Student: The target is an AlpA family transcriptional regulator from Gammaproteobacteria: MTNTNLQTYLTRKEVLTRYGIGNTTLYRWMNDEDIQFPKSYSMGIRCARWKITELEEWEQQRKAAND

The starting nanobody, numbered sequentially along its chain, is: EVQLVESGGGLVQPGGSLRLSCAASGRTSRIRSMAWFRQAPGQEREFVAGILWSDGSTLYADSVRGRFTNSRDNSKNTLYLQMNSLRAEDTAVYYCAAGETTNLAGVSRPWLFFYWGQGTLVTVSS

Modelled complex:
Amino acid sequence: MTNTNLQTYLTRKEVLTRYGIGNTTLYRWMNDEDIQFPKSYSMGIRCARWKITELEEWEQQRKAAND
Amino acid sequence: EVQLVESGGGLVQPGGSLRLSCAASGRTSRIRSMAWFRQAPGQEREFVAGILWSDGSTLYADSVRGRFTNSRDNSKNTLYLQMNSLRAEDTAVYYCAAGETTNLAGVSRPWLFFYWGQGTLVTVSS
């Protein structure tokens, strides 16, 4: 069951794994005006999530910039 | 800021060898991975070989496996690419890239690399 599908949000750990980075790098990417990594959504106390469609859009922007 | 300078490109006959170098300077402490990409005229940029800086783990594109060897010199912050058994289809501008990914699978994704050299031309022609 590959549900490519409709997993709308990723946890911090899933984002770190997706890009092979650590928390410090993720924080810097989120706050860098030139990188413009997507902001997280708060889903509760200490519960940040990233929207997969926004991550995919950012990836496409990066691919276009690196063509 | 990280600066990358490639060298070692040139003209070589099929079957020949070349050794490319990529020297990193500046904020090299941010570097967690480095890779070689190449681009032939009219083609998209292609992954060649990548290395994790922490343990030297290396990933190669299938088209170069067994012919090219990545290596590094941590004391000089330099990445090397030994290219043997060169073929005409290896003709391209070779780019060095550096980034922060620590995932070996990620070294093949050029959009994860934020630092790039100017490229060095390798021409394989009889």

Tutor: Every structure and every verdict on binding here is predicted, not measured.

Student: The first trial mutates the nanobody with F114->K. What happens?

Tutor: It is predicted to be damaging, so the starting design remains the template, our best so far. F114, in the binder's CDR3 loop, rests against target W29, I35 and R62. With lysine, no reliable pose emerges. A positive charge probably suits this partly hydrophobic patch beside an arginine poorly.

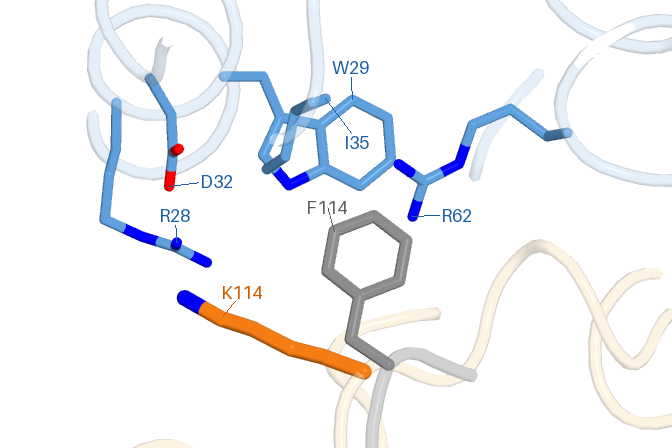
F114->K near target W29, I35 and R62, with the old side chain gray, the new one orange and target residues blue. Here and below, any dashes link polar atoms that lie close in one sampled model; the text follows the consensus of the predictions, so the two can differ.

Student: What about E100->W + N103->S?

Tutor: That scores below the template. In CDR3, E100 hydrogen-bonds to target T25 and forms a salt bridge with R28, while binder N103 only grazes target T17 and G20. The variant cannot be placed confidently. Losing the salt bridge is a plausible cause, though the mutations aren't separated.

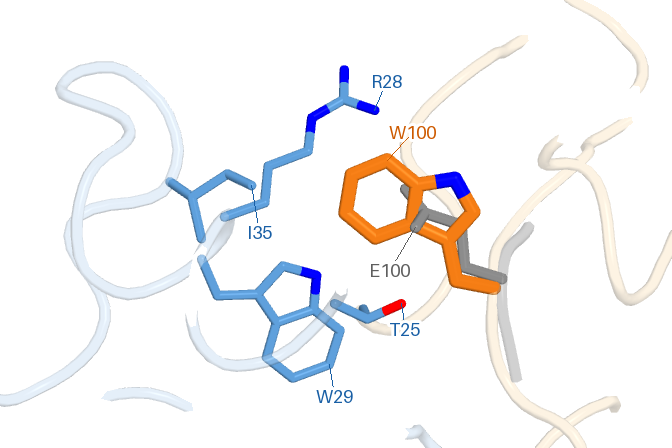
E100->W beside target T25, R28 and W29.

Student: And P110->E + F113->M, also in CDR3?

Tutor: The pair is predicted to be tolerated, with no gain, so the template stays. P110 brushes target N66; glutamate adds a backbone hydrogen bond there but brings its charge near the target's acidic D67. M113 loses the backbone hydrogen bond F113 makes to target R62. Gains and losses may cancel.

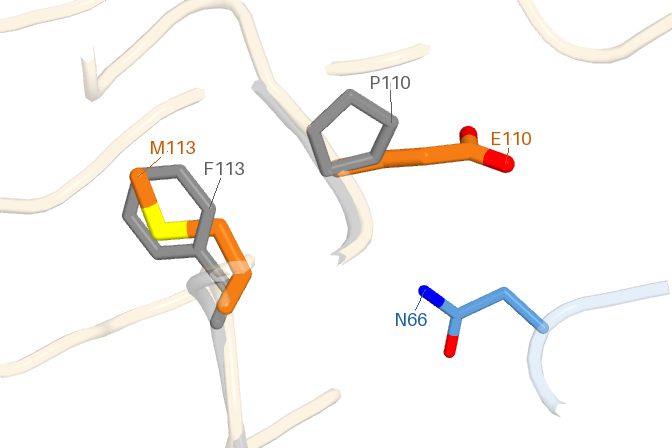
P110->E + F113->M with target N66.

Student: How does F113->D fare?

Tutor: It scores below the template. F113 bonds to target R62 through its backbone, which aspartate could also do in principle, yet the variant's pose is uncertain. The contacts don't explain this; perhaps the side chain helps shape the loop.

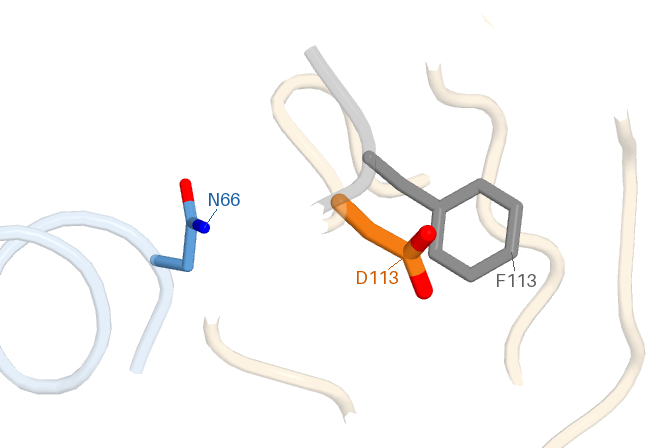
F113->D with target N66.

Student: Next is E100->Y + W111->Y.

Tutor: Together they are predicted to be damaging. Tyrosine cannot reproduce E100's salt bridge to target R28. W111, in CDR3, lies against target Y19, E59, R62 and K63, and its replacement offers a smaller ring. No dependable arrangement is found, and either mutation could be responsible.

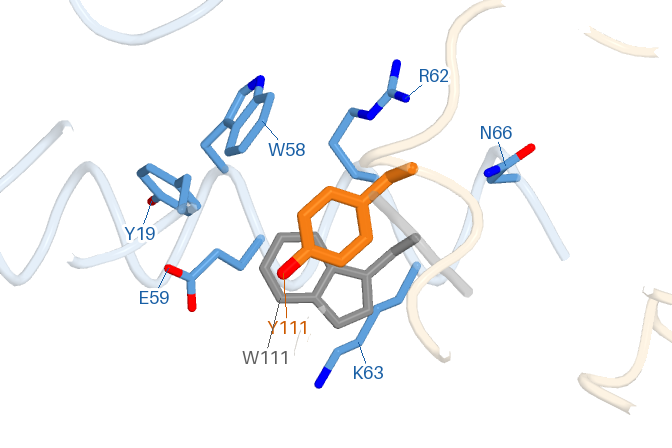
W111->Y among target Y19, E59, R62 and K63.

Student: What does P110->N do?

Tutor: It scores above the template and is carried forward. Asparagine, like proline, only skims target N66, so the contacts offer no explanation. Releasing proline's backbone constraint might help CDR3 settle, although the earlier glutamate here, paired with F113->M, brings no net gain.

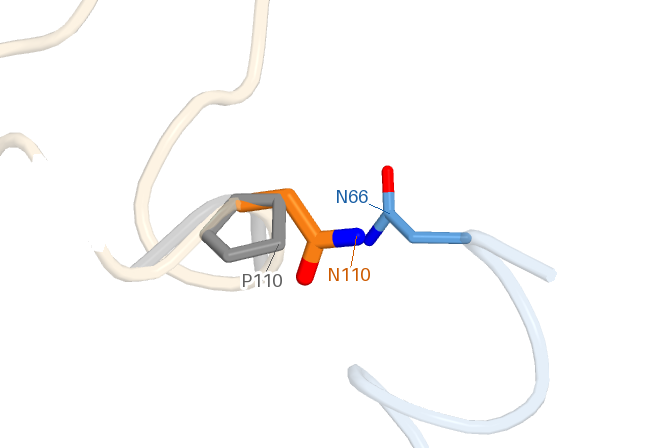
P110->N beside target N66.

Student: On that template, what about R30->Q + T101->S?

Tutor: This trial scores below it. R30, in CDR1, leans against target R28 despite their like charges, and glutamine hardly reaches it. In CDR3, serine loses T101's hydrogen bond to the target's Y19 backbone. Binder E100 also switches its hydrogen bond from target T25 to W29, and binder N103 settles against target G20. Serine retains a hydroxyl, so threonine's methyl may help orient that group.

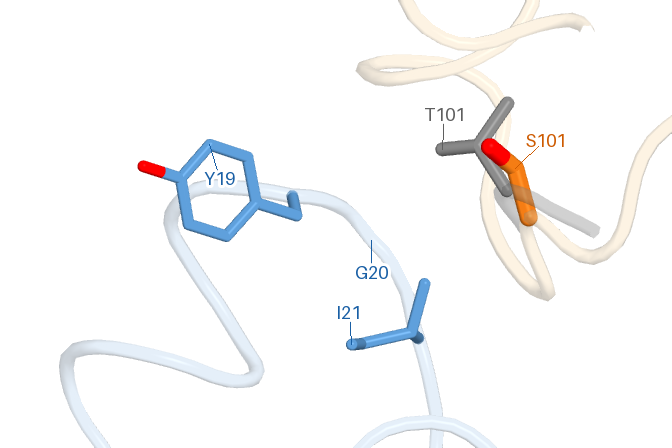
T101->S near target Y19, G20 and I21.

Student: And F114->P?

Tutor: It is predicted to be severely damaging. The template's ring nestles among target W29, I35, W58 and R62, whereas the proline variant has no trustworthy pose. Proline probably cannot fill that space and may also distort the loop.

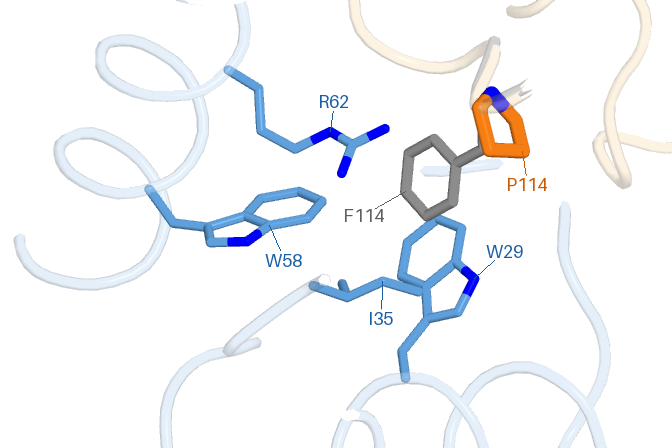
F114->P among target W29, I35, W58 and R62.

Student: What about E100->Y by itself?

Tutor: It scores below the template. Glutamate sits against target T25, hydrogen-bonds to it and pairs with R28; tyrosine leaves the placement unresolved. Lost charge, added bulk or both could matter. This mutation might therefore account for the earlier result with W111->Y.

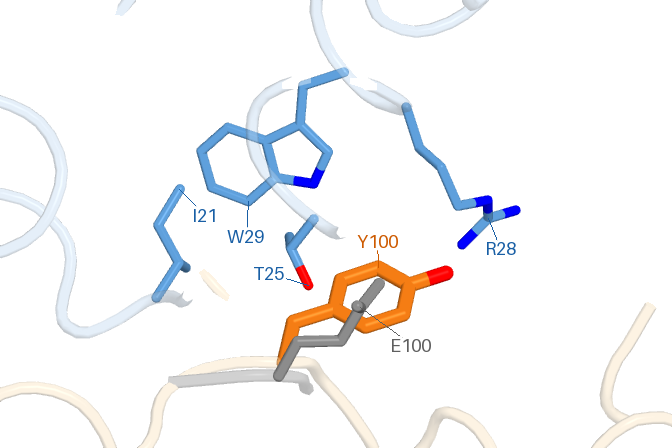
E100->Y near target T25, R28 and W29.

Student: How about N103->D + G106->M?

Tutor: The pair is predicted to be advantageous, and both enter the template. D103 remains peripheral, just brushing target G20. G106, in CDR3, has no consistent contact, while methionine reaches lightly across target T17, R18, Y19 and G20. Binder T101 also gains a hydrogen bond to the target's G20 backbone. The extra coverage may help, but neither mutation can take sole credit.

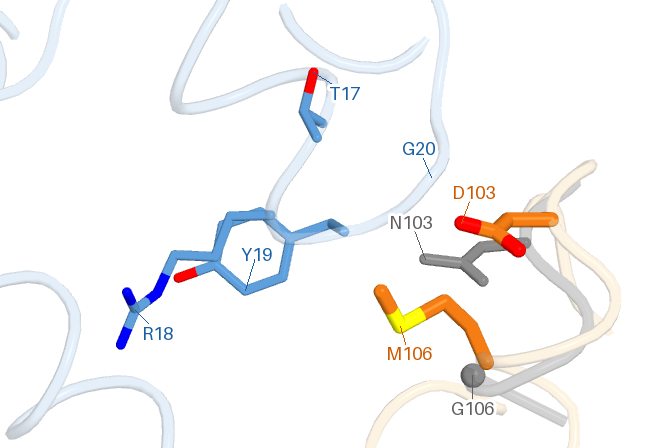
N103->D + G106->M along target T17, R18, Y19 and G20.

Student: Then E100->Q + F113->H?

Tutor: That is predicted to be damaging. Glutamine keeps the contact with target T25 and the hydrogen bond to W29 that E100 makes in this template, but loses the salt bridge to R28. Histidine preserves the backbone bond to target R62, and binder framework residue W116 gains packing against target N66. The missing charge is the likeliest cause, though histidine may contribute.

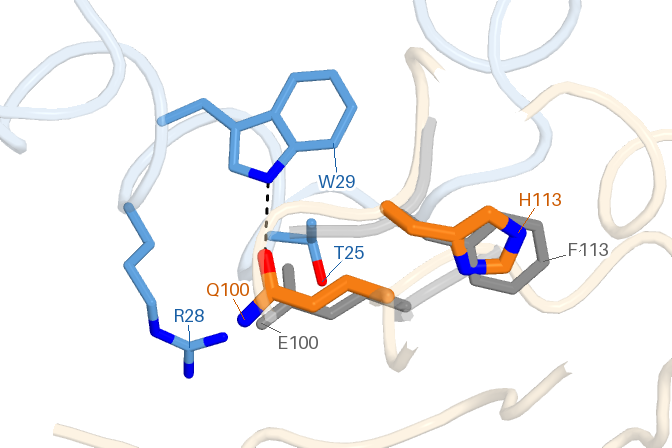
E100->Q + F113->H with target T25, R28 and W29.

Student: What happens with R30->G + L112->H?

Tutor: It scores far below the template. Glycine removes the side chain resting on target R28, and histidine puts a polar ring where CDR3's L112 meets target Y19. The complex cannot be modelled with confidence. Disrupted packing at either site could be behind the drop.

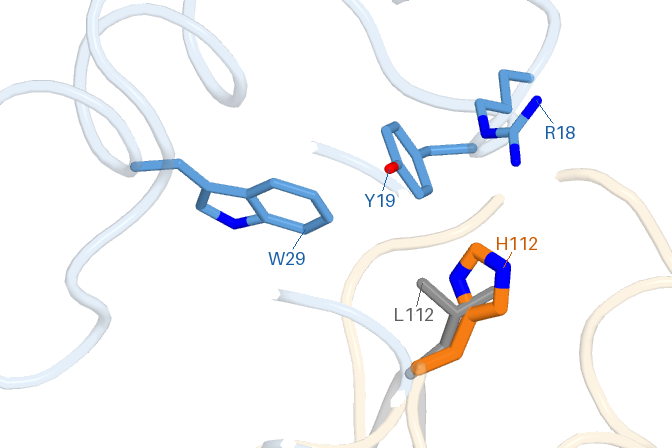
L112->H near target R18, Y19 and W29.

Student: And W111->V?

Tutor: Valine is predicted to be tolerated, scoring about level, so the template keeps tryptophan. Valine retains packing against target E59 and R62 and the backbone bond to R62, while trading Y19 and K63 for W58. Elsewhere, binder R109 gains a salt bridge to target E59 and a hydrogen bond to the R18 backbone, and binder R45 bonds to the target's N66 backbone. These additions may compensate for the smaller side chain.

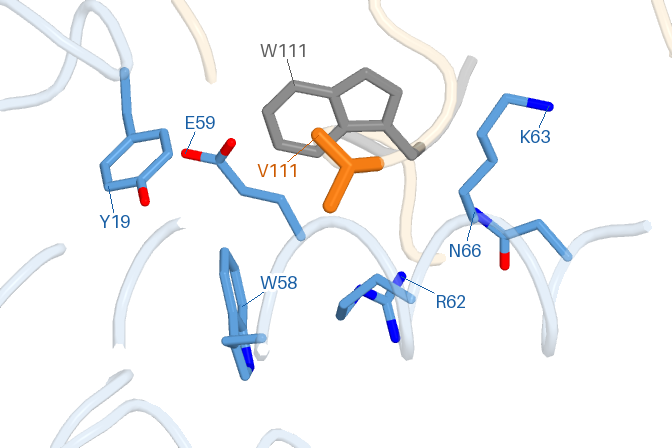
W111->V among target Y19, W58, E59, R62 and K63.

Student: How does E100->M + F114->S turn out?

Tutor: It scores far below the template. Methionine cannot form E100's salt bridge to target R28, and serine lacks the ring that meets target W29, I35, W58 and R62. The pose is uncertain, and either loss could contribute.

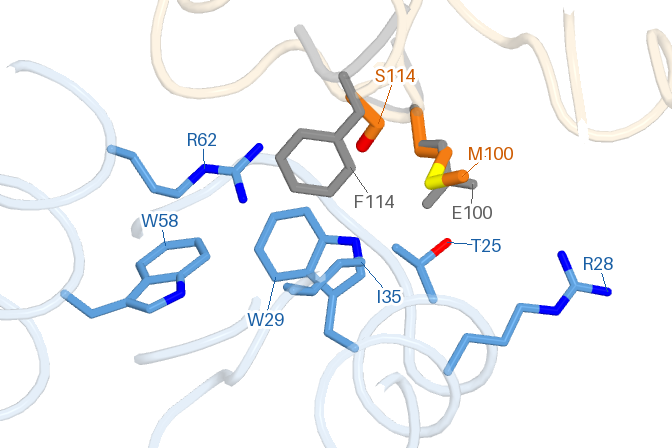
E100->M + F114->S with target T25, R28, W29, I35, W58 and R62.

Student: What about T102->K + R109->W?

Tutor: This pair of CDR3 mutations scores above the template, and both are kept. Lysine preserves the backbone-to-backbone hydrogen bond with target G20, gives up threonine's additional bond there, and lies against I21, presumably using its hydrocarbon stem. W109, like arginine, only grazes target R18. Binder M106 now sits more firmly against target R18 and Y19, so part of the benefit may be indirect.

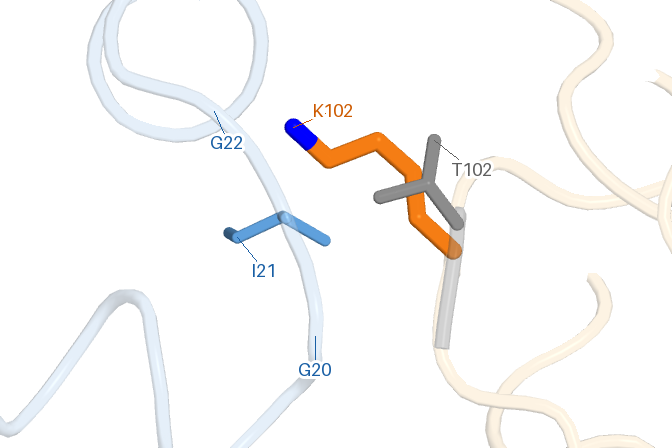
T102->K beside target G20, I21 and G22.

Student: Next comes R30->S + W109->R.

Tutor: The combination is predicted to be damaging. Serine loses R30's contact with target R28, and the restored R109 makes no lasting contact. Binder E100 loses its hydrogen bond to target T25, and binder M106 its packing against target R18 and Y19. That fits W109 supporting M106, although the simultaneous change at 30 prevents a firm conclusion.

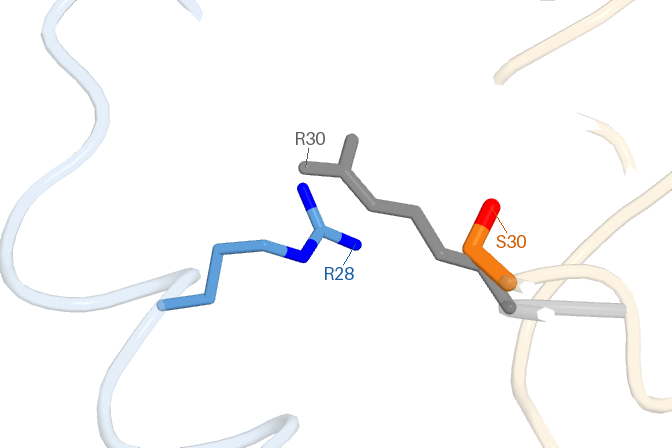
R30->S with target R28.

Student: How does E100->N + M106->G do?

Tutor: It scores far below the template. Asparagine is shorter than glutamate and lacks the charge to pair with target R28, while glycine removes the side chain covering target R18, Y19 and G20. No convincing pose remains, possibly because both areas are weakened at once.

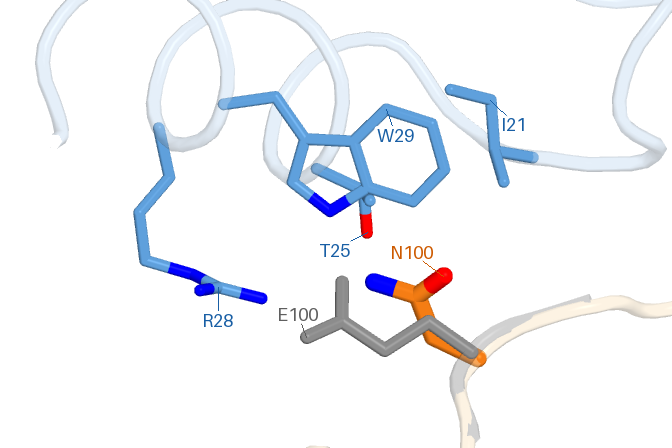
E100->N laid onto the earlier design's pose, near target T25, R28 and W29.

Student: And K102->T + M106->P?

Tutor: That scores below the template. Threonine recovers its extra hydrogen bond to target G20 but loses lysine's contact with I21. Proline merely brushes target Y19, where methionine spans R18 through G20. Binder D103 gains packing against target G20, apparently too little to replace the lost nonpolar contact.

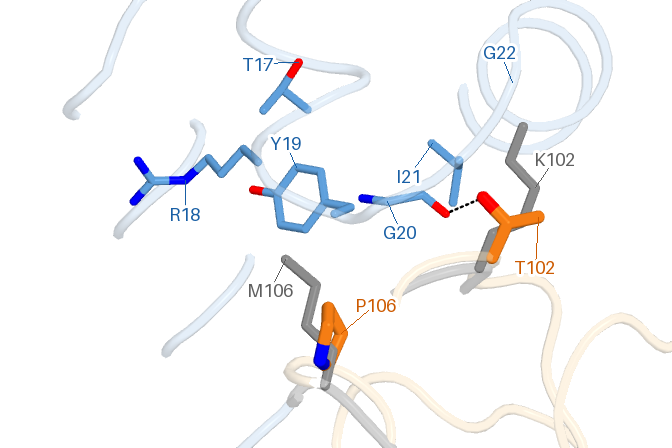
K102->T + M106->P along target R18, Y19, G20 and I21.

Student: What about E100->Y + F114->Y?

Tutor: It is predicted to be strongly damaging. The template's salt bridge to target R28 is no longer possible, a hydroxyl is added to the ring facing target W29, I35 and W58, and the pose becomes unreliable. The drop is larger than for E100->Y alone, hinting that the hydroxyl is unwelcome, though the templates differ.

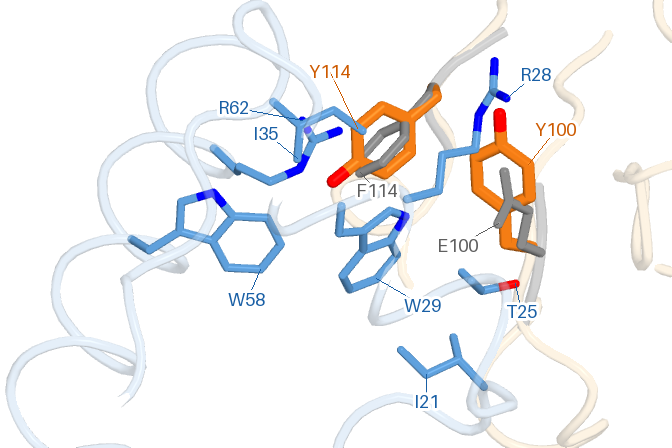
E100->Y + F114->Y with target T25, R28, W29, I35 and W58.

Student: Which design is best overall?

Tutor: The one carrying T102->K + N103->D + G106->M + R109->W + P110->N. It scores far above the start, with moderate confidence in its predicted interface: EVQLVESGGGLVQPGGSLRLSCAASGRTSRIRSMAWFRQAPGQEREFVAGILWSDGSTLYADSVRGRFTNSRDNSKNTLYLQMNSLRAEDTAVYYCAAGETKDLAMVSWNWLFFYWGQGTLVTVSS

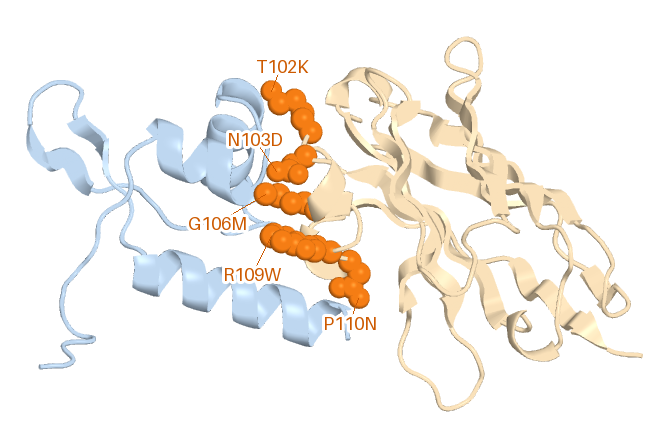
The whole final complex, with the target pale blue, the binder pale orange and side chains that differ from the start as orange spheres.

Student: So what does this target want from a binder?

Tutor: The predictions favor an interface carried by CDR3. They favor glutamate at binder position 100, facing target T25 and R28, and phenylalanine at 114, against target W29, I35, W58 and R62. Every variant replacing either scores below its template.

Along the target's R18 to I21 stretch, they favor hydrogen bonds to the backbone from binder T101 and K102, with nonpolar contact from K102, M106 and L112, though that evidence comes from paired mutations. Binder positions 111 and 113 bond to target R62 through their backbones, and 111 accepts either tryptophan or valine. Asparagine is preferred to proline at 110, for reasons the contacts don't reveal.

They argue against neutralizing 100, putting charge or proline at 114, and placing aspartate at 113, and, less certainly, against shortening binder R30 or M106 or making 112 polar.